# Reading a nanobody's interface with a bacterial SET-domain methyltransferase

The target is a bacterial SET domain-containing protein-lysine N-methyltransferase, and the binder is a nanobody. Residues are numbered sequentially along each chain.

Target sequence: MPKPKIFTESDFDVRPSTIKGAGQGLFAKTHIREEDTIGYYTGEVIDENAFHDPERPFSAYVLWVCRTHIIIGEGPKANYTRYINHSDEPNAFLVVSHRWKSARFEALCDIAPGEEIFFNYGEDYWE

Starting nanobody sequence: QVQLQESGGGLVQPGGSLRLSCAASGSLRGVQAVGWYRQAPGKQREPVAISPGRGILEYAEPVKGRFTISRDNAQNKVYLQMNSLKPEDTAVYYCWLFKGFRSRPSWGQGTQVTVSS

Here is the predicted structure of the unmutated complex.
């Protein structure tokens, strides 16, 4: 039986997205199997008071898990998953967990080396 | 940007009930959080009830056991059932929605709730 794969930043390339105007995208360097965990969404963690602070600058990378755990996918604590772009035809999906105060991307299907990874912003899964 | 419109506010006696409704102009599917905030005179706006995605509902301590947030994804509506109302619940109640990536939060205009004998 194949062992669960643990991916790291070195398993991915960050380069211009295949979607015009989307900036950088995330590309697989190795085969990713359906249901593999691609990675966890990380970054600065803030609470709702900080989120609503009018002095706080806008971020396009906000992921709300709960009132005490809101992830800003920017800065030194962010990882490669911040580069996953939206598509209406995704090959990955986002799983958000209140219990573990975490968010992860899972593969919807096999992803070949060289393929860009996408998820649908509007199709979060919760556990 | 999603537009939000509250309704159901009004004057009610202590111990009474009200149900607030919030109509969203877009789909509630896939939004990262929806909820209700309130602002009493002279106070800062504060959270009342938050429904993150399909996650655990979160209530402010003063309203636990009395208020219930719910939503109807088919009608794109969010509700706040308020029971056992007290004078200290008097405030403007705001519907709030955060779609998530690449978006700013949306606020409704507010609906006044007044609890007085």
């Amino acid at each position: 039986m194949p062992k669960p794969k643990i991916f790291t930043e070195s398993d991915f390339d960050v380069r211009p997205s295949t979607i015009k105007g989307a900036g950088q995208g995330l590309f697989a360097k190795t085969h990713i199997r359906e249901e593999d965990t691609i990675g966890y969404y990380t970054g600065e963690v803030i609470d709702e008071n900080a989120f609503h602070d009018p002095e706080r600058p806008f971020s396009a990378y906000v992921l709300w898990v709960c009132r005490t755990h809101i992830i800003i996918g920017e800065g030194p604590k962010a990882n490669y998953t911040r580069y996953i772009n939206h598509s209406d035809e995704p090959n990955a999906f986002l799983v958000v967990s209140h219990r573990w105060k975490s968010a992860r991307f899972e593969a919807l299907c096999d992803i070949a080396p060289g393929e860009e990874i996408f998820f649908n912003y509007g199709e979060d899964y919760w556990e | 940007q999603v537009q939000l419109q509250e309704s159901g506010g009004g004057l009610v006696q202590p111990g009474g009930s009200l149900r607030l409704s919030c109509a969203a102009s877009g789909s509630l599917r896939g939004v990262q959080a929806v909820g209700w905030y309130r602002q009493a005179p002279g106070k800062q706006r504060e959270p009342v009830a938050i429904s993150p995605g399909r996650g655990i509902l979160e209530y402010a301590e003063p309203v636990k056991g009395r208020f219930t947030i719910s939503r109807d994804n088919a009608q794109n509506k969010v509700y706040l059932q308020m029971n056992s109302l007290k004078p200290e619940d008097t405030a403007v109640y705001y519907c709030w929605l955060f779609k998530g990536f690449r978006s700013r939060p949306s606020w409704g205009q507010g609906t006044q709730v007044t609890v007085s004998s």

The structures and the binding outcomes described here are all computed; they reflect how good each interface is predicted to be, and no experiment stands behind them.

## The CDR2 tip, facing W126

The first round changed a charged residue at the tip of the nanobody's CDR2, R54E. In the starting design, R54 lay against the target's W126, its long side chain covering part of the indole ring. With glutamate there, computed binding went up, and E54 was carried forward into the working design. The new side chain only skimmed W126, so the gain came with less contact rather than more. The contacts don't explain it. Nor does simple charge pairing, since W126 has acidic neighbors in the target's sequence. What the model does suggest is that arginine's packing on W126 was dispensable.

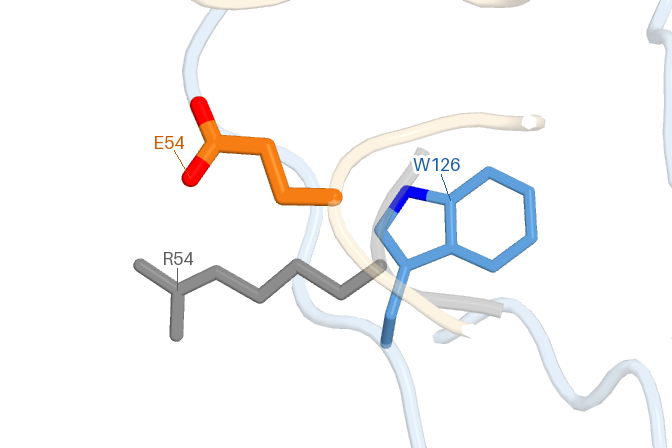
Close-up of R54E, with the old side chain in gray, the new one in orange and the target's W126 in blue. Throughout, dashed lines are the polar contacts of just the one model drawn; only those that persist from model to model count as bonds in the text.

## The CDR3 aromatics and the edge of CDR2

Attention moved to CDR3 with F98Y, made on the working design that now carried E54. F98 is a central hydrophobic contact, its ring resting on F51, V62 and W64 of the target. The mutation keeps the ring and adds a hydroxyl. Computed binding went down sharply, and F98 stayed. Y98 still packed on the same three residues and even gained a hydrogen bond to the backbone of V62. But the nanobody's Q32 lost its own hydrogen bond to that backbone, and F101 no longer packed on L94. A likely reading is that the polar hydroxyl disturbed an arrangement already satisfied by Q32, so that one hydrogen bond replaced another at a cost.

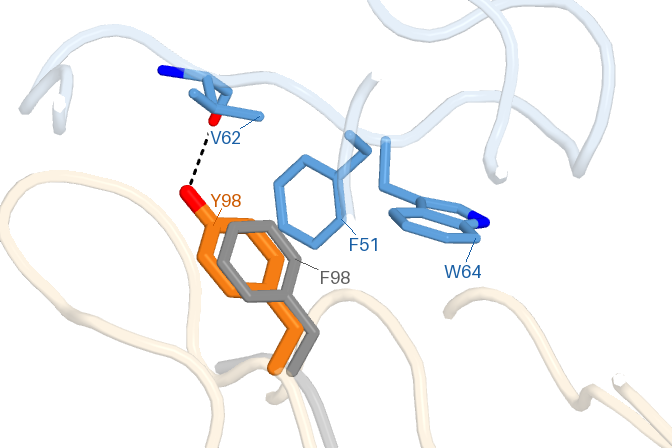
Close-up of F98Y, with the target's F51, V62 and W64 drawn.

The next round tested the neighboring aromatic in CDR3 with W96I. In the working design, W96 spread its indole over H52 and W64 of the target. Isoleucine is also hydrophobic, but it is smaller and has no ring. Computed binding fell a long way, and the mutation was dropped. The variant could not be placed on the target with any confidence, so there are no new contacts to interpret. The probable cause is the loss of the broad aromatic surface that had faced H52 and W64.

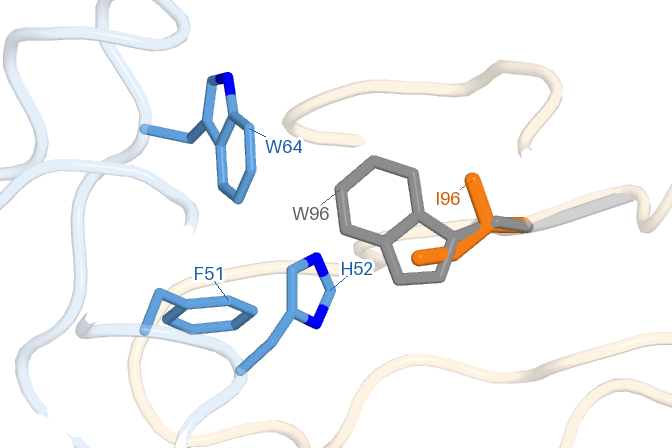
Close-up of W96I, with the variant laid onto the earlier design's pose and the target's F51, H52 and W64 drawn.

Y59N then tested the edge of CDR2. Y59 sat at the margin of the interface, coming only marginally close to the target's R67. Swapping a large aromatic for a small polar side chain left computed binding about where it was, and the working design kept Y59. N59 was just as peripheral, with the same faint approach to R67. Since neither side chain did much at the interface, a neutral result is what one would expect.

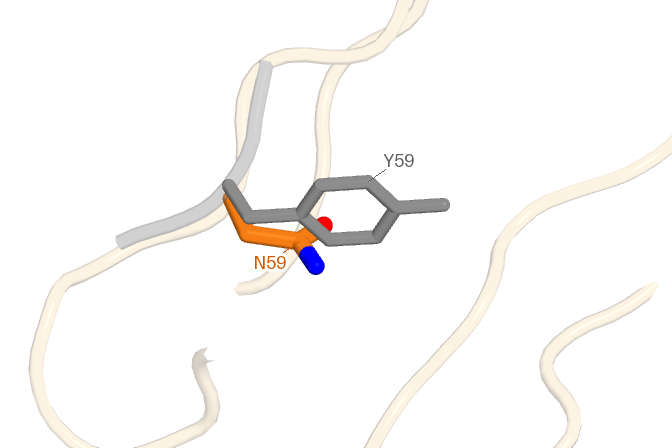
Close-up of Y59N, where no target residue is close enough to be drawn.

Position 96 came up once more with W96V, again replacing the tryptophan that covered H52 and W64. Valine is smaller still than isoleucine. Predicted binding dropped steeply, and W96 was retained. As with isoleucine, the model gave no reliable placement on the target. The two variants agree: a small aliphatic side chain probably cannot supply the surface that tryptophan offers here, even though it is hydrophobic.

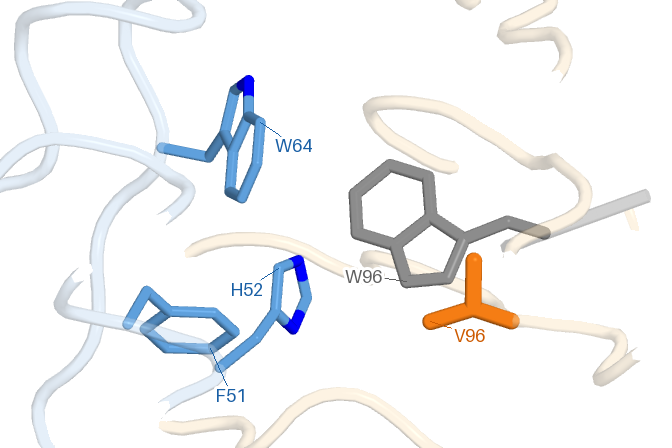
Close-up of W96V, with the target's F51, H52 and W64 drawn.

## Glycines in CDR1 and CDR3, and the charged face of CDR2

A paired change followed, G30L + G100Q. G30, in CDR1, lay at the fringe of contact with Y121 and G122 of the target, while G100, in CDR3, came close to V62 without really packing on it. Together the mutations sent computed binding down by a large margin, and both glycines remained in the working design. No trustworthy pose emerged. Both mutations put a sizeable side chain where there had been none, so crowding or a change in loop shape is plausible, but the pair cannot show which substitution did the damage.

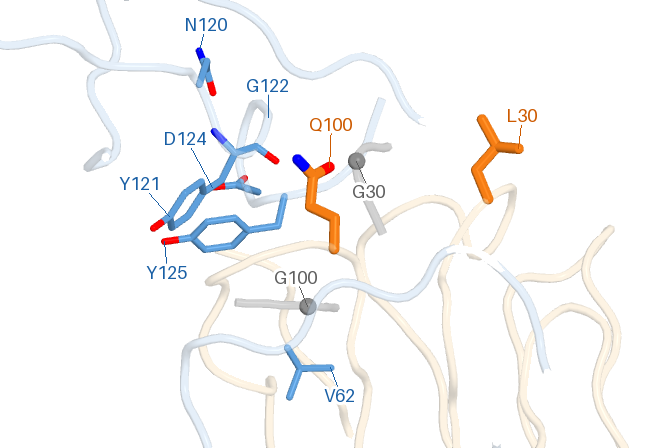
Close-up of G100Q + G30L, with the target's V62, N120, Y121, G122, D124 and Y125 drawn.

E54P + E58Q returned to CDR2. E54, introduced earlier, made only slight contact with W126. E58 was much more engaged: it packed on C66 and R67 of the target, and its side chain formed a hydrogen bond to the backbone of R67. Predicted binding fell heavily with the pair, and the two glutamates were kept. The modelled complex was too uncertain to read for contacts. Removing a negative charge beside R67 could have hurt, and so could proline's restraint on the loop; the two effects were not separated.

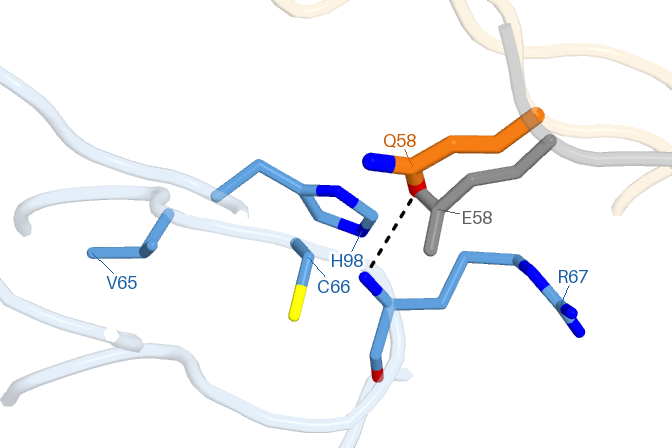
Close-up of E58Q, with the target's V65, C66, R67 and H98 drawn.

The next pair was G53I + Y59L. G53 was just within reach of W126, and Y59 was still the peripheral residue near R67. Computed binding went down, plainly though less drastically than in the preceding round, and neither mutation was adopted. I53 now packed on W126, L59 stayed at the margin, and E58 picked up a hydrogen bond to H98. On contacts alone this looks like an improvement, so they don't explain the decline. Extra hydrophobic packing on W126 was evidently not enough to raise the prediction.

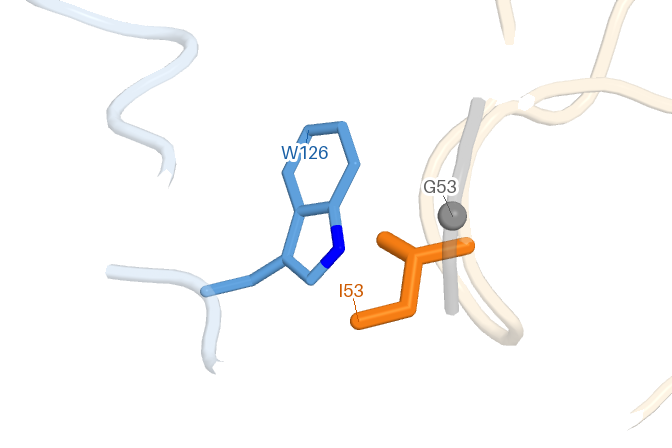
Close-up of G53I, with the target's W126 drawn.

## CDR2 over C66 and H98, alongside CDR3

I56L was a subtle change: two hydrophobic side chains of the same size that branch at different points. I56 packed on H98 of the target. With leucine, computed binding went up, and L56 joined E54 in the working design. L56 kept the packing on H98, while the nearby P52 gained a hydrogen bond from its backbone to H98. The different branching may have let CDR2 settle a little better against the histidine, though the contacts show only a small shift.

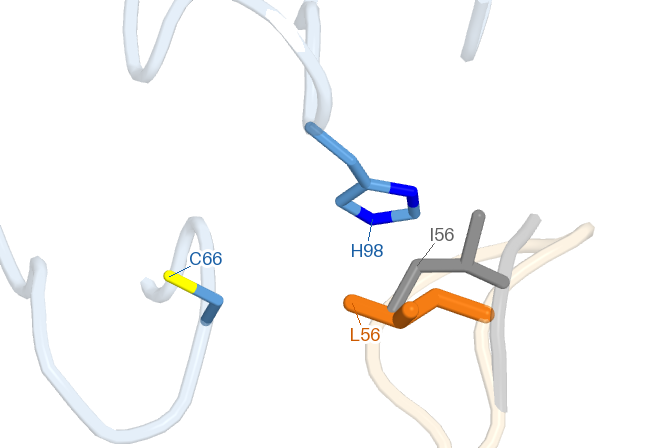
Close-up of I56L, with the target's C66 and H98 drawn.

On this updated background came V31A + F98Y. V31, in CDR1, had no steady contact with the target; F98 was still packed on F51, V62 and W64. Predicted binding went down by a wide margin, and both original residues stayed. A31 was as uninvolved as V31 had been. Y98 repeated its earlier pattern, holding the ring contacts and bonding to the backbone of V62 while Q32 lost its bond there. P52's backbone hydrogen bond to H98 also disappeared. The familiar hydroxyl problem is the likelier source of the loss, but this pair alone cannot prove it.

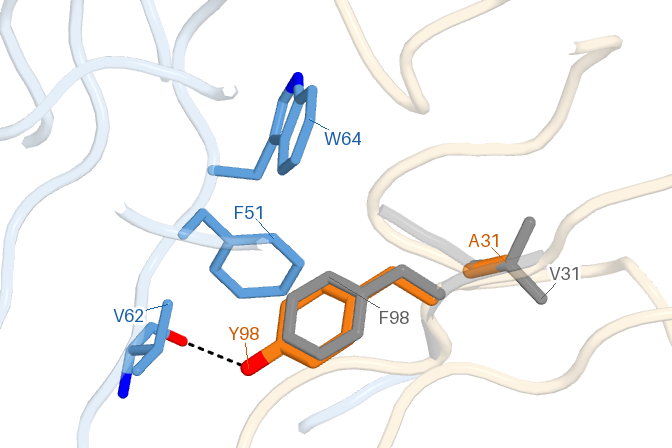
Close-up of F98Y + V31A, with the target's F51, V62 and W64 drawn.

F98Y was then made by itself on the same working design, replacing the phenylalanine that packed on F51, V62 and W64. Computed binding again fell far, and F98 was kept. Y98 preserved the packing and gained its hydrogen bond to the backbone of V62, and once more Q32 gave up its own. The mutation was therefore costly without any help from V31A, which fits the idea that a polar group is poorly suited to this already satisfied spot.

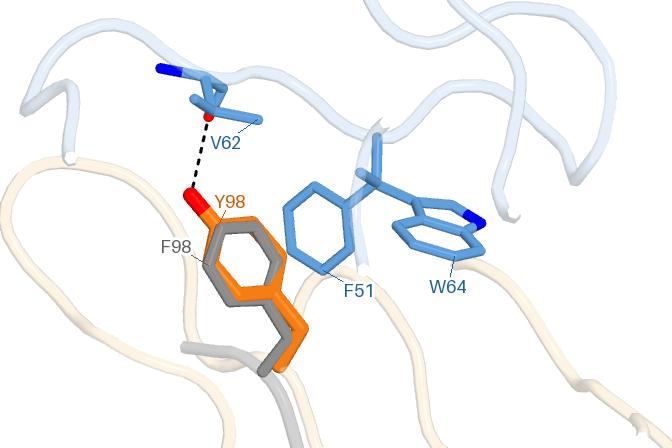
Close-up of F98Y, with the target's F51, V62 and W64 drawn.

P52V + F98Y combined that same tyrosine with a change in CDR2. P52 packed on C66 of the target and made its backbone hydrogen bond to H98; F98 held its usual three contacts. This time computed binding was essentially level with the working design, and neither mutation was carried forward. V52 packed on W64, C66 and W126, though the backbone bond to H98 was gone. L56 now reached C66, W96 added packing on F51, and Q32 again lost V62. Because F98Y alone had been so damaging on this very background, P52V seems to have offset most of its cost, perhaps through the wider hydrophobic contact.

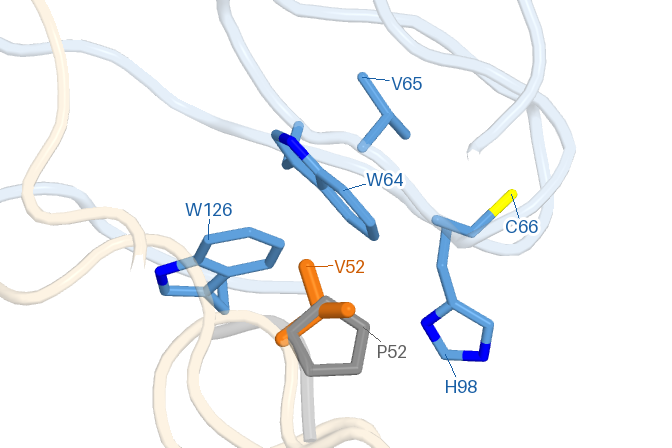
Close-up of P52V, with the target's W64, V65, C66, H98 and W126 drawn.

P52V next appeared with a different partner, as P52V + P105S. P52 contributed packing on C66 and the backbone bond to H98, while P105, in CDR3, packed on the target's F51. Computed binding went up, and both mutations entered the working design. V52 packed on W64, C66 and H98, giving up the backbone bond. S105 came only faintly near F51 and H52, but W96 now packed on F51, and L56 on C66. R102 lost its packing on A60. The broader hydrophobic contact around V52 is a reasonable explanation, with the share owed to P105S left open.

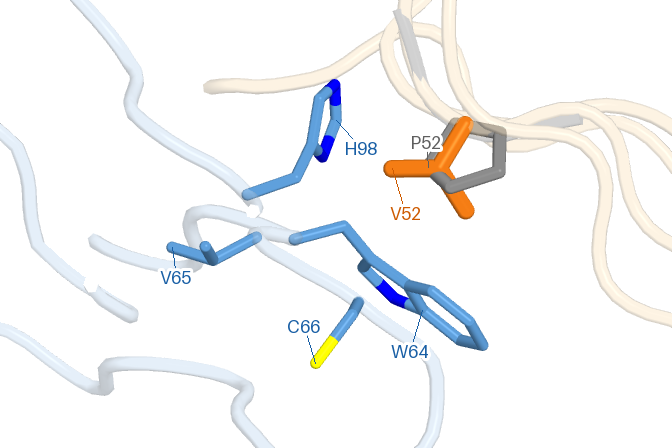
Close-up of P52V, with the target's W64, V65, C66 and H98 drawn.

## Around E48, Y121 and C66

I50Y placed an aromatic, hydroxyl-bearing side chain in CDR2 where I50 had packed on R67 of the target. Computed binding barely moved, and I50 remained. Y50 formed a hydrogen bond to E48 and packed on E48, W64 and R67, and R102 regained its packing on A60. Against that, Y37 lost its hydrogen bond to E48, P47 lost its packing on R67, and V52 lost C66. The gains and losses probably cancelled, with the new tyrosine taking over a partner that Y37 already served.

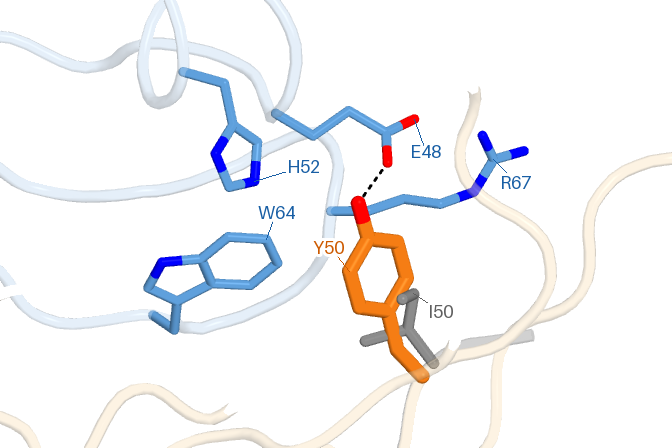
Close-up of I50Y, with the target's E48, H52, W64 and R67 drawn.

G100S + S103D modified two lightly engaged CDR3 residues: G100, close to V62, and S103, at the edge of F58. The predicted binding held steady, and the working design was left unchanged. S100 packed on Y121, while D103 remained at the fringe of F58. R102 shifted its packing from Y121 to A60. That exchange may account for the flat result. It also shows that a small side chain at position 100 can be accommodated, at least in this combination.

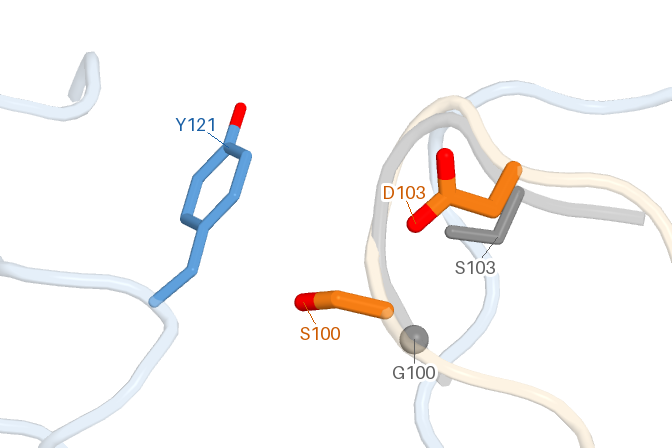
Close-up of G100S + S103D, with the target's Y121 drawn.

L56N replaced the leucine that packed on C66 and H98 with a polar side chain. Predicted binding stayed about the same, and L56 was kept. N56 still packed on H98 but no longer on C66. The smaller, polar residue evidently sacrificed some hydrophobic contact without a noticeable penalty, so this position appears more forgiving than its place in the interface would suggest.

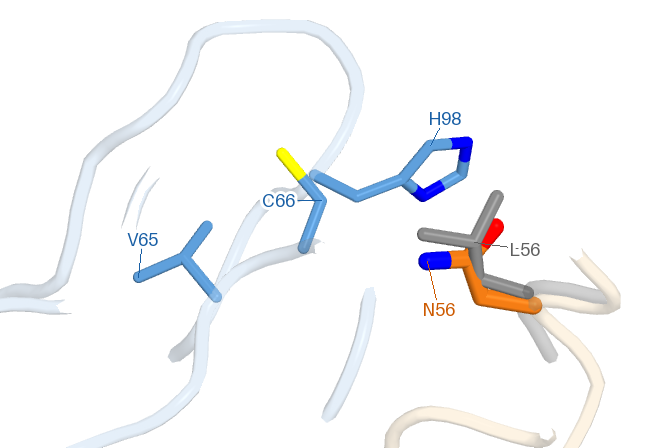
Close-up of L56N, with the target's V65, C66 and H98 drawn.

## The assembled interface and what it asks for

The best design overall was the one reached with P52V + P105S. It carries R54E, I56L, P52V and P105S, and its computed binding is far better than that of the starting nanobody.

Final nanobody sequence: QVQLQESGGGLVQPGGSLRLSCAASGSLRGVQAVGWYRQAPGKQREPVAISVGEGLLEYAEPVKGRFTISRDNAQNKVYLQMNSLKPEDTAVYYCWLFKGFRSRSSWGQGTQVTVSS

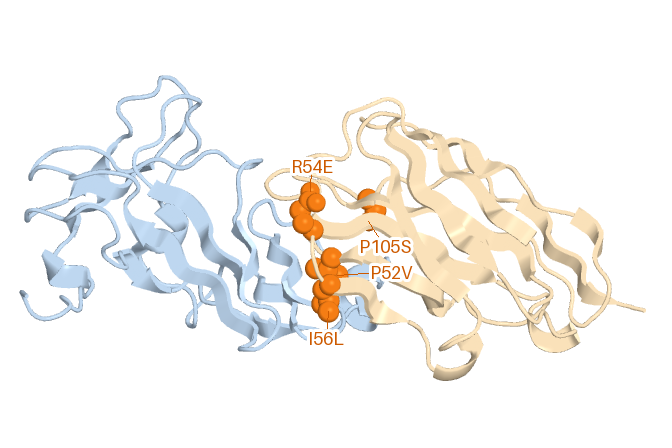
The whole final complex, with the target in pale blue, the binder in pale orange and the side chains that differ from the start shown as orange spheres.

The predictions favor a binder that covers the target's hydrophobic patch with aromatic CDR3 residues. Position 96 wants tryptophan over H52 and W64; isoleucine and valine both fared very badly. Position 98 wants phenylalanine on F51, V62 and W64. Tyrosine keeps that packing but was strongly disfavored, except when P52V accompanied it. F101, which reaches into a pocket lined by Y41, Y61, V62, L63, L94, F119 and Y121, looks equally central in the model, though it was never varied.

Polar contacts frame this patch. Q32 bonds to the backbone of V62 and W64, Y37 to E48 and H52, and R102 to A60 and Y121. These are worth preserving, and a new polar group that competes with them may bring no net gain, as F98Y and I50Y suggest. E58 pairs a negative charge with R67 and bonds to its backbone; keeping it is prudent, although its replacement was tested only together with E54P.

In CDR2, valine at position 52 looks favorable over W64, C66 and H98, with the caution that it was always tested alongside another mutation. Leucine at position 56 improved on isoleucine, yet asparagine did about as well as leucine. Near W126, glutamate at position 54 was preferred to arginine, and more contact with that tryptophan was no guarantee of a better prediction.

The things to avoid are small aliphatic residues at position 96, a lone tyrosine at position 98, and, more tentatively, bulky side chains in place of G30, G53 or G100, since each of those was tried only in a pair. Y59, at the rim, tolerated asparagine and offers little leverage.